User: How does a nanobody grip a surface where oily side chains on exposed strands lie beside charged loops and a glycine-rich tail? The target is a ThiS family protein from Thalassoglobus.

Target sequence: MPQIKVEFFGVPRLKAKVPFTHVEAGNVTEMLNALVREVPEFTQACVDEGQLSSECLLSINGVQFTRDVSTPLREGDEVLILSADVGG

Starting nanobody: QVQLQESGGGLVQPGGSLRLSCAASGRIPNRYGDSWFRQAPGKEREFVAVALRRSGETFYADSVQGRFTVSRDDAKNTVYLQMNSLKPEDTAVYYCAIIEQLTPITFYAYWGQGTQVTVSA

Expert: It has to cover the oily parts while replacing the hydrogen bonds that polar groups lose as water leaves. All structures and changes in binding here are computed, with no measurement to confirm them. Numbering runs sequentially along each chain, not by an antibody scheme.

User: Take a nanobody mutant with phenylalanine in place of Leu52, asparagine in place of Ser55 and glycine in place of Ile99. Would one anticipate a drop in predicted binding?

Expert: Yes, weaker binding is predicted. In CDR2, Leu52 rests on target Ala84 and Ser55 grazes target Asp85; in CDR3, Ile99 meets target Phe65. Glycine may leave that ring uncovered, but the mutant has no reliable pose to show it. The start remains the running best.

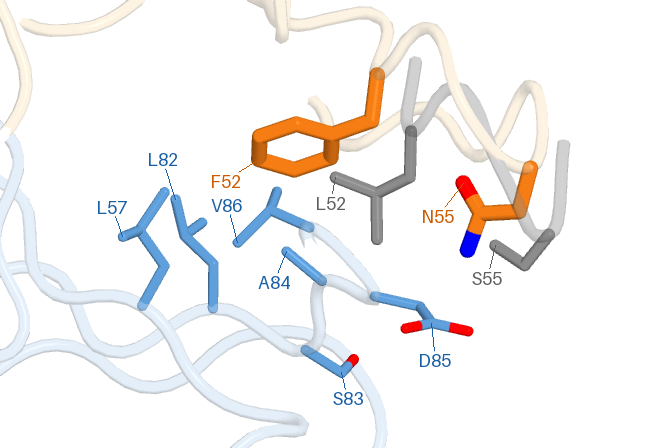
The Phe52 and Asn55 mutations near target Ala84 and Asp85, with old side chains gray, new ones orange and target residues blue. In every panel, a dashed line is a polar contact in that particular model; the discussion ignores those that don't recur across predictions.

User: Would you expect proline in place of Ile99, with histidine in place of Phe107, to loosen the hold?

Expert: Yes, the predicted hold loosens greatly. CDR3's Phe107 lies against target Leu57, Phe65, Thr66 and Arg67. The new pose is uncertain, but histidine is more polar and proline may distort the backbone.

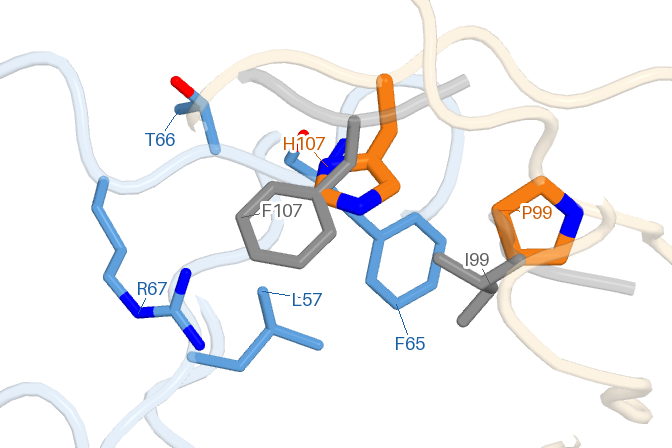
The Pro99 and His107 mutations beside target Leu57, Phe65 and Arg67.

User: With aspartate in place of Ser55, leucine in place of Ile105 and tyrosine in place of Phe107, is the mutant predicted to be stronger or weaker?

Expert: Neither; it is predicted to be comparable. Tyrosine keeps phenylalanine's contacts. CDR3's Leu105 retains backbone hydrogen bonds to target Thr66 and Arg67 but no longer touches Asp68, while Asp55 gains a bond to the target's Val86 backbone. Nothing carries forward.

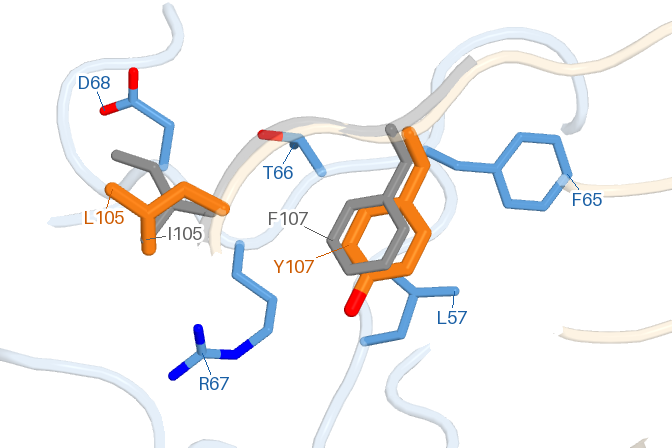
The Leu105 and Tyr107 mutations beside target Phe65, Arg67 and Asp68.

User: Are aspartate in place of Leu52 and phenylalanine in place of Ile99 expected to make a weaker binder?

Expert: Yes, much weaker in the prediction, with no dependable pose. Aspartate brings negative charge near target Asp85, and phenylalanine may crowd target Phe65 where isoleucine fits. Either could be responsible.

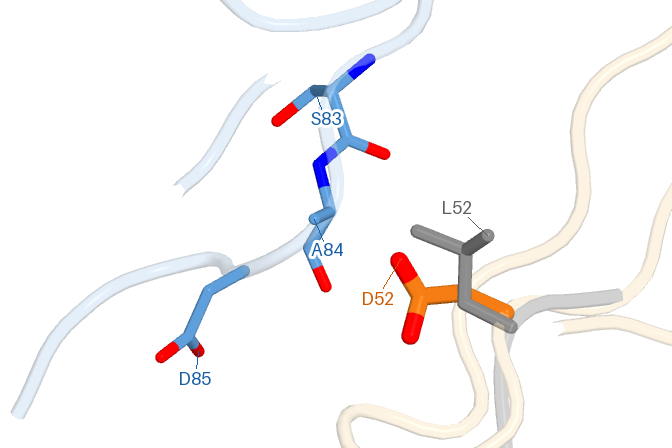
The Asp52 mutation, overlaid on the earlier pose, near target Ala84 and Asp85.

User: Would one anticipate poorer predicted binding with proline in place of Leu52, leucine in place of Ile105 and asparagine in place of Phe107?

Expert: Yes, poorer binding is expected, and the placement is unclear. Leu105 has already appeared without evident harm, so suspicion falls on proline reshaping CDR2 or asparagine leaving target Leu57 and Phe65 uncovered.

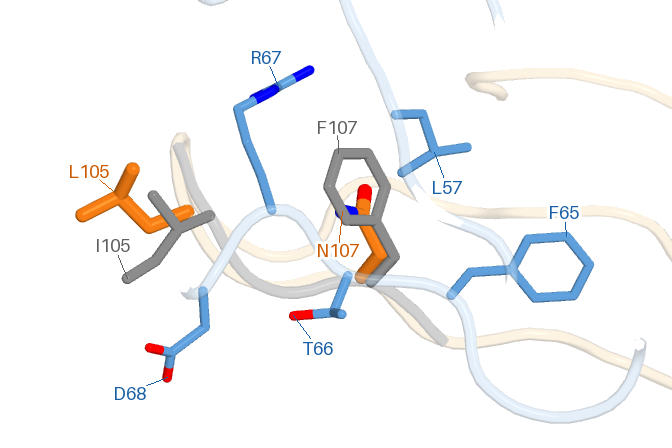
The Leu105 and Asn107 mutations, overlaid on the earlier pose, beside target Phe65 and Arg67.

User: Would you expect glutamine in place of Leu52, threonine in place of Ile105 and serine in place of Ala109 to loosen the hold?

Expert: No, the modelled hold is about unchanged. Gln52 trades contact with target Ala84 for Asp85 and a hydrogen bond to the Ser83 backbone. Thr105 keeps its backbone bonds, but CDR3's Ser109 only brushes target Phe65, which alanine presses against, and Phe107 loses target Arg67. Gains and losses may cancel; the start stays.

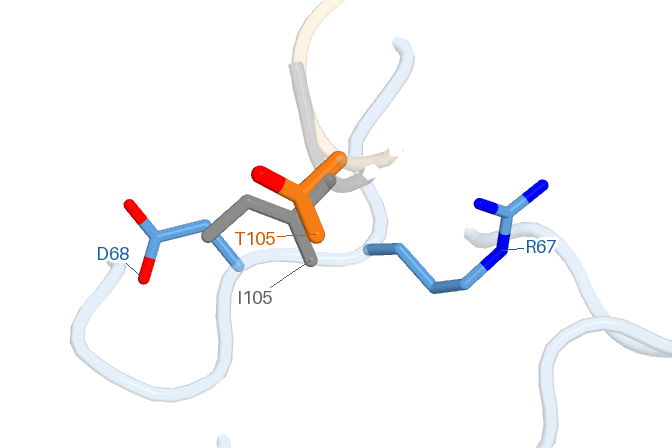
The Thr105 mutation beside target Arg67 and Asp68.

User: With only tryptophan in place of Phe107, would you call the modelled result stronger or weaker?

Expert: Weaker, by prediction. No trustworthy pose emerges, but the double ring is probably too bulky for the space among target Leu57, Phe65 and Arg67.

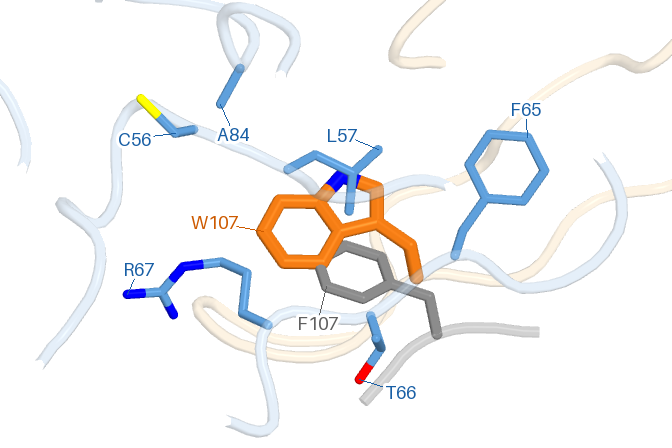
Tryptophan in place of Phe107, among target Leu57, Phe65 and Arg67.

User: I wonder whether tryptophan in place of Ile105 is predicted to make a weaker binder.

Expert: Not weaker, just equivalent in the model, so it is not kept. Like isoleucine, it touches target Arg67 and Asp68 and bonds through its backbone to Thr66 and Arg67. This position appears to have room, with the main chain doing much of the work.

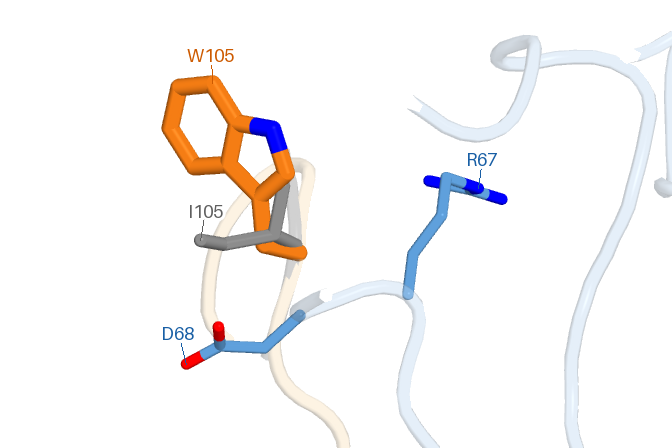
Tryptophan in place of Ile105, beside target Arg67 and Asp68.

User: Would one anticipate a fall in computed binding from asparagine in place of Ser55, isoleucine in place of Gln101 and glutamine in place of Phe107?

Expert: Yes, weaker binding is predicted. Ser55 and CDR3's Gln101 only skim target Asp85 and Arg67, respectively, so losing the well-packed ring is the likeliest cause, though no pose is firm enough to check.

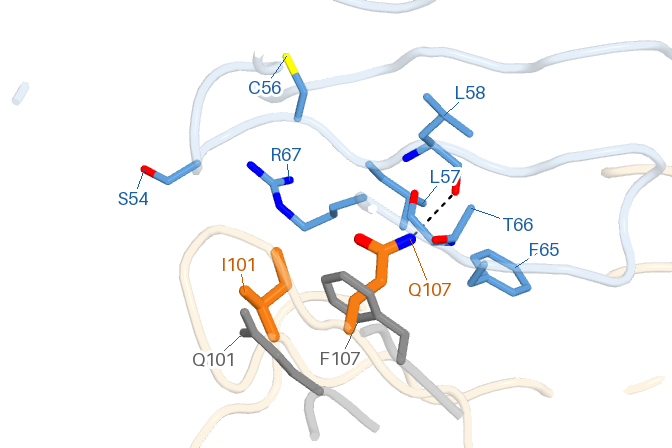
The Ile101 and Gln107 mutations near target Leu57, Phe65 and Arg67.

User: Would you expect alanine in place of Phe107, alone, to loosen the hold?

Expert: Yes, it is expected to loosen, and the pose becomes doubtful. This isolates the ring's removal: a methyl group presumably cannot span target Leu57 and Phe65.

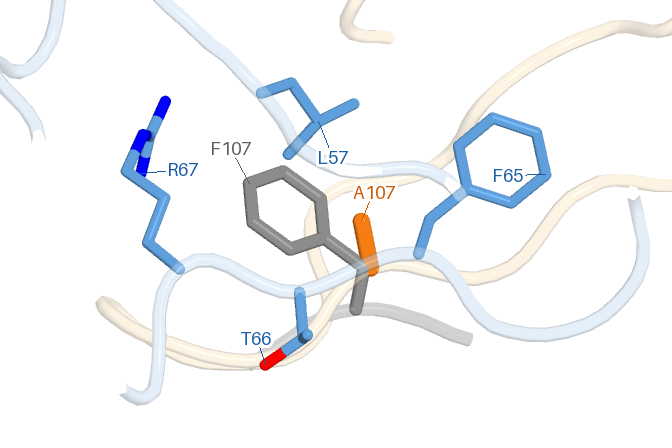
Alanine in place of Phe107, facing target Leu57 and Phe65.

User: Is a mutant with phenylalanine in place of Glu57 and asparagine in place of Phe59 expected to be stronger or weaker?

Expert: Far weaker, as computed, with no settled pose. In CDR2, Glu57 hardly reaches target Ser83, whereas Phe59 covers target Phe9, Gly10 and Ser83. A ring at 57 apparently cannot substitute, or causes trouble itself.

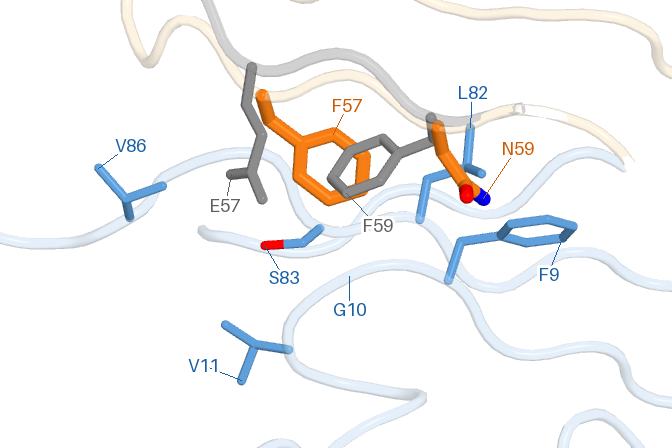
The Phe57 and Asn59 mutations, overlaid on the earlier pose, near target Phe9, Gly10 and Ser83.

User: Are methionine in place of Ser55 and glutamine in place of Glu57 predicted to make a weaker binder?

Expert: Not weaker; stronger, in fact, by prediction. Both positions go from glancing contact to packing on target Val86, and Gln57 also meets Ala84 and hydrogen-bonds to the Asp85 backbone. Removing negative charge near that aspartate may help. Binder Arg54 gains a salt bridge to target Glu55, while binder Tyr32 leaves target Ala84. This mutant becomes the running best.

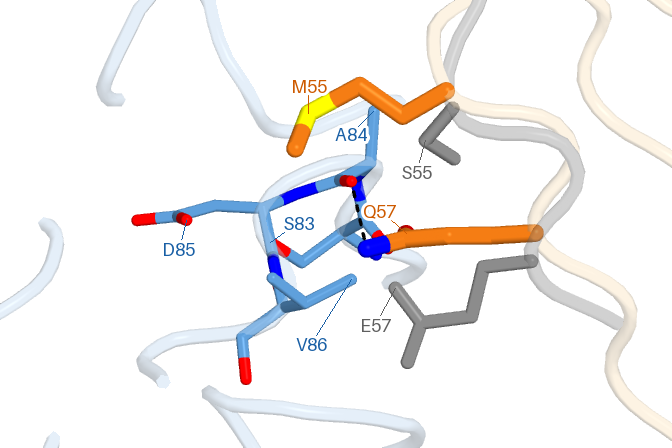
The Met55 and Gln57 mutations beside target Ala84, Asp85 and Val86.

User: Is a mutant with methionine in place of Phe59 and glutamate in place of Phe107 predicted to bind less well than this running best?

Expert: Yes, much weaker binding is predicted, without a credible pose. The rings covering target Phe9 and Phe65 both disappear, and burying glutamate against an oily surface is probably costly.

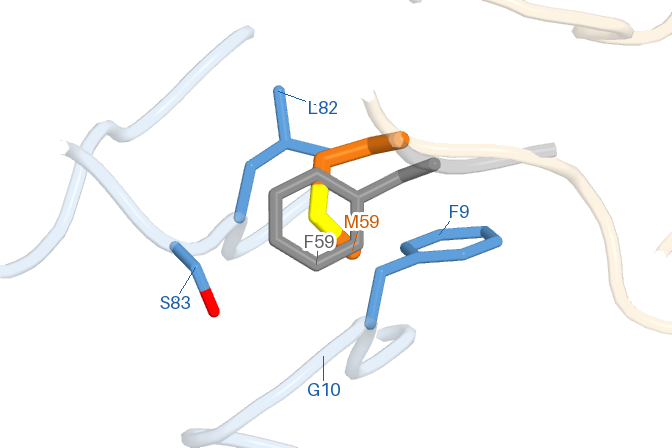
Methionine in place of Phe59, near target Phe9 and Gly10.

User: Would you expect arginine in place of Phe107 to loosen the hold?

Expert: Yes, the predicted hold loosens sharply. The pose is unresolved, but a positive charge would plausibly suit neither oily target Leu57 and Phe65 nor positive Arg67.

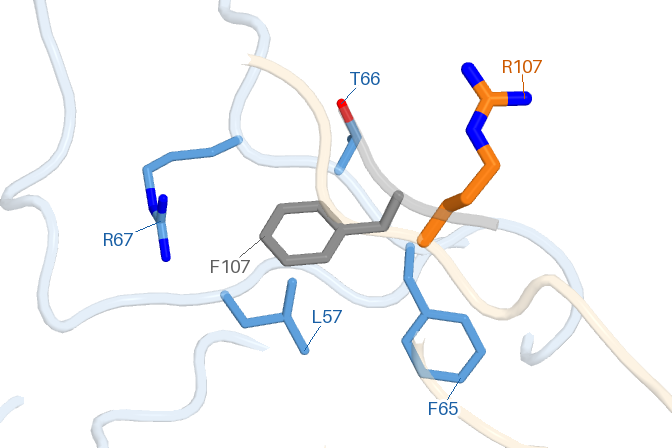
Arginine in place of Phe107, overlaid on the earlier pose, among target Leu57, Phe65 and Arg67.

User: With arginine in place of Phe59 and leucine in place of Gln101, is the computed result stronger or weaker?

Expert: Much weaker in the model, with no convincing placement. Gln101 has little contact to lose, which points toward the ring's removal from target Phe9 and Gly10, although Phe59 is not changed alone.

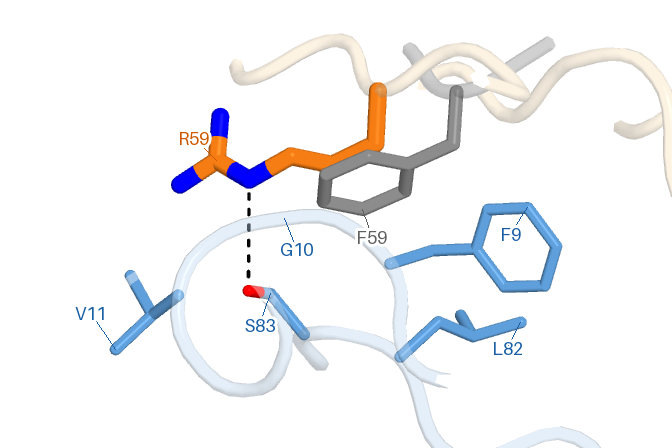
Arginine in place of Phe59, near target Phe9, Gly10 and Ser83.

User: I wonder whether tyrosine in place of Leu52 is expected to make a weaker binder.

Expert: Not weaker; it is predicted to be far stronger. Leucine touches only target Ala84, whereas tyrosine lies along Ser83, Ala84 and Asp85 and hydrogen-bonds to the Ser83 backbone. CDR1's Tyr32 leaves target Leu57 and bonds to the Asp85 and Gly88 backbones, though Arg54's salt bridge and Gln57's contact with target Ala84 go. Gln52 makes a similar bond without net gain in its mutant, so combining ring and hydroxyl may be what counts. This is the new running best.

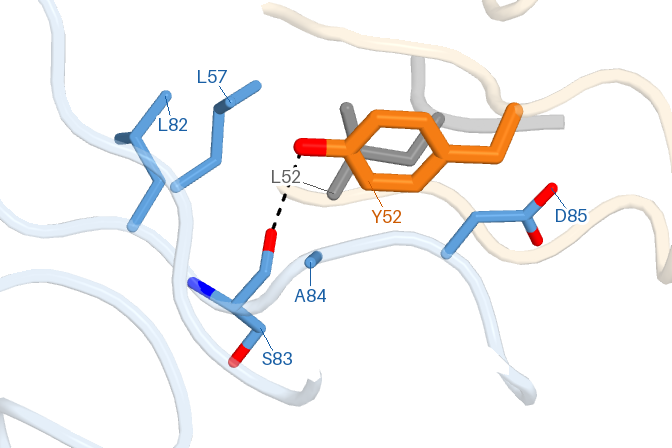
Tyrosine in place of Leu52, along target Ser83, Ala84 and Asp85.

User: Would one anticipate lower predicted affinity with valine in place of Ile99 and glutamate in place of Ile105?

Expert: Yes, far weaker binding is predicted. Valine still contacts target Phe65, but Glu105 loses the backbone bonds to target Thr66, Arg67 and Asp68 and scarcely touches them. Binder Tyr32 also loses its bonds to target Arg67 and Gly88. Repulsion from Asp68 could explain why glutamate differs from the uncharged replacements, though valine may contribute.

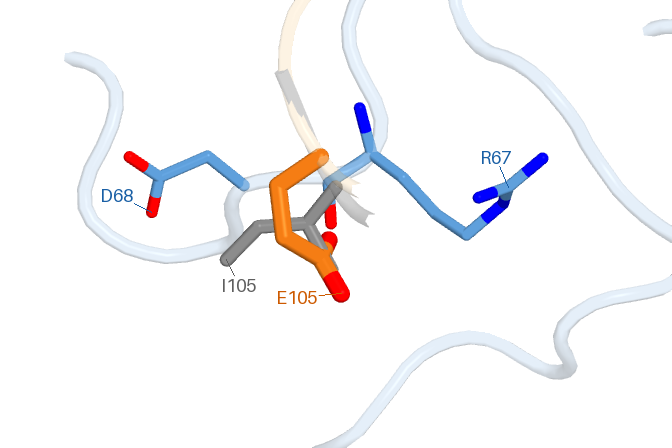
Glutamate in place of Ile105, beside target Arg67 and Asp68.

User: Would you expect serine in place of Met55, glycine in place of Gln57 and arginine in place of Tyr108 to loosen the hold?

Expert: No, the predicted hold tightens. Restored Ser55 keeps methionine's contact with target Val86 and adds side-chain and backbone hydrogen bonds to Asp85. Gly57 gives up touching target Val86, perhaps letting CDR2 settle. Neither residue at CDR3 position 108 makes lasting contact, so the contacts reveal no role for arginine. All three carry forward.

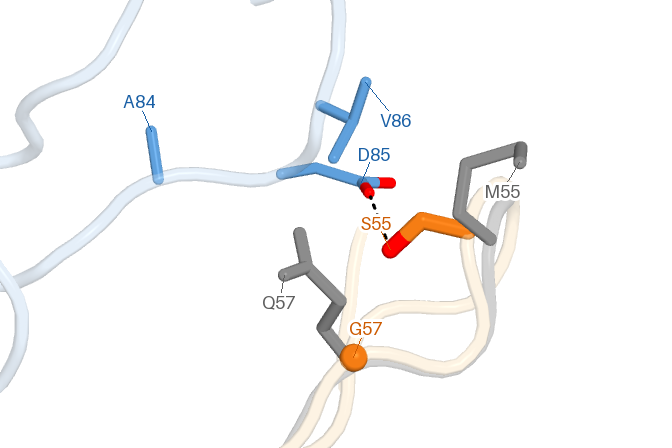
The Ser55 and Gly57 mutations near target Asp85 and Val86.

User: Which design is best overall?

Expert: That one, with a confidently modelled interface and predicted binding far above the start. Its net changes are Tyr52, Gly57 and Arg108.

Final nanobody: QVQLQESGGGLVQPGGSLRLSCAASGRIPNRYGDSWFRQAPGKEREFVAVAYRRSGGTFYADSVQGRFTVSRDDAKNTVYLQMNSLKPEDTAVYYCAIIEQLTPITFRAYWGQGTQVTVSA

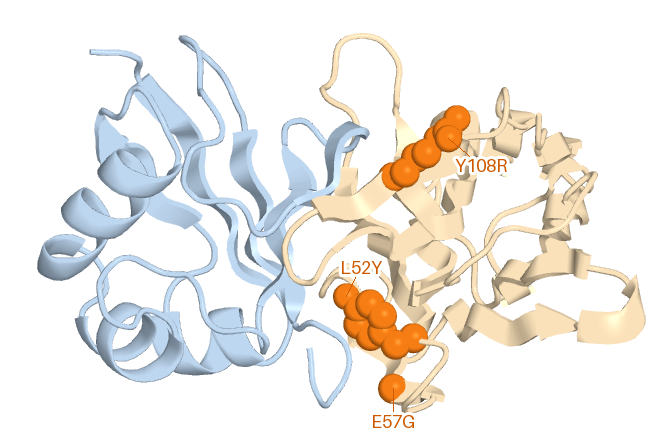
The final complex, target pale blue and nanobody pale orange, with side chains that differ from the start as orange spheres.

User: What does this target want from a binder?

Expert: The predictions favor a phenylalanine-sized ring at binder position 107 over target Leu57 and Phe65, with tyrosine apparently tolerated. They also favor keeping Phe59 and Ile99, though neither is tested alone. Framework Phe37, Phe47 and Trp111 cover more oily surface, and binder Asp62 pairs with target Arg13.

At the edges, they favor hydrogen bonds: Tyr52 to the target's Ser83 backbone, binder Tyr32, Arg54 and Ser55 to the tail from Asp85 to Gly88, and the backbone at 105, carrying an uncharged side chain, to target Thr66 through Asp68.

They disfavor small, oversized or charged residues at 107 and, less certainly, acidic ones at 52 or 105, near the target's aspartates.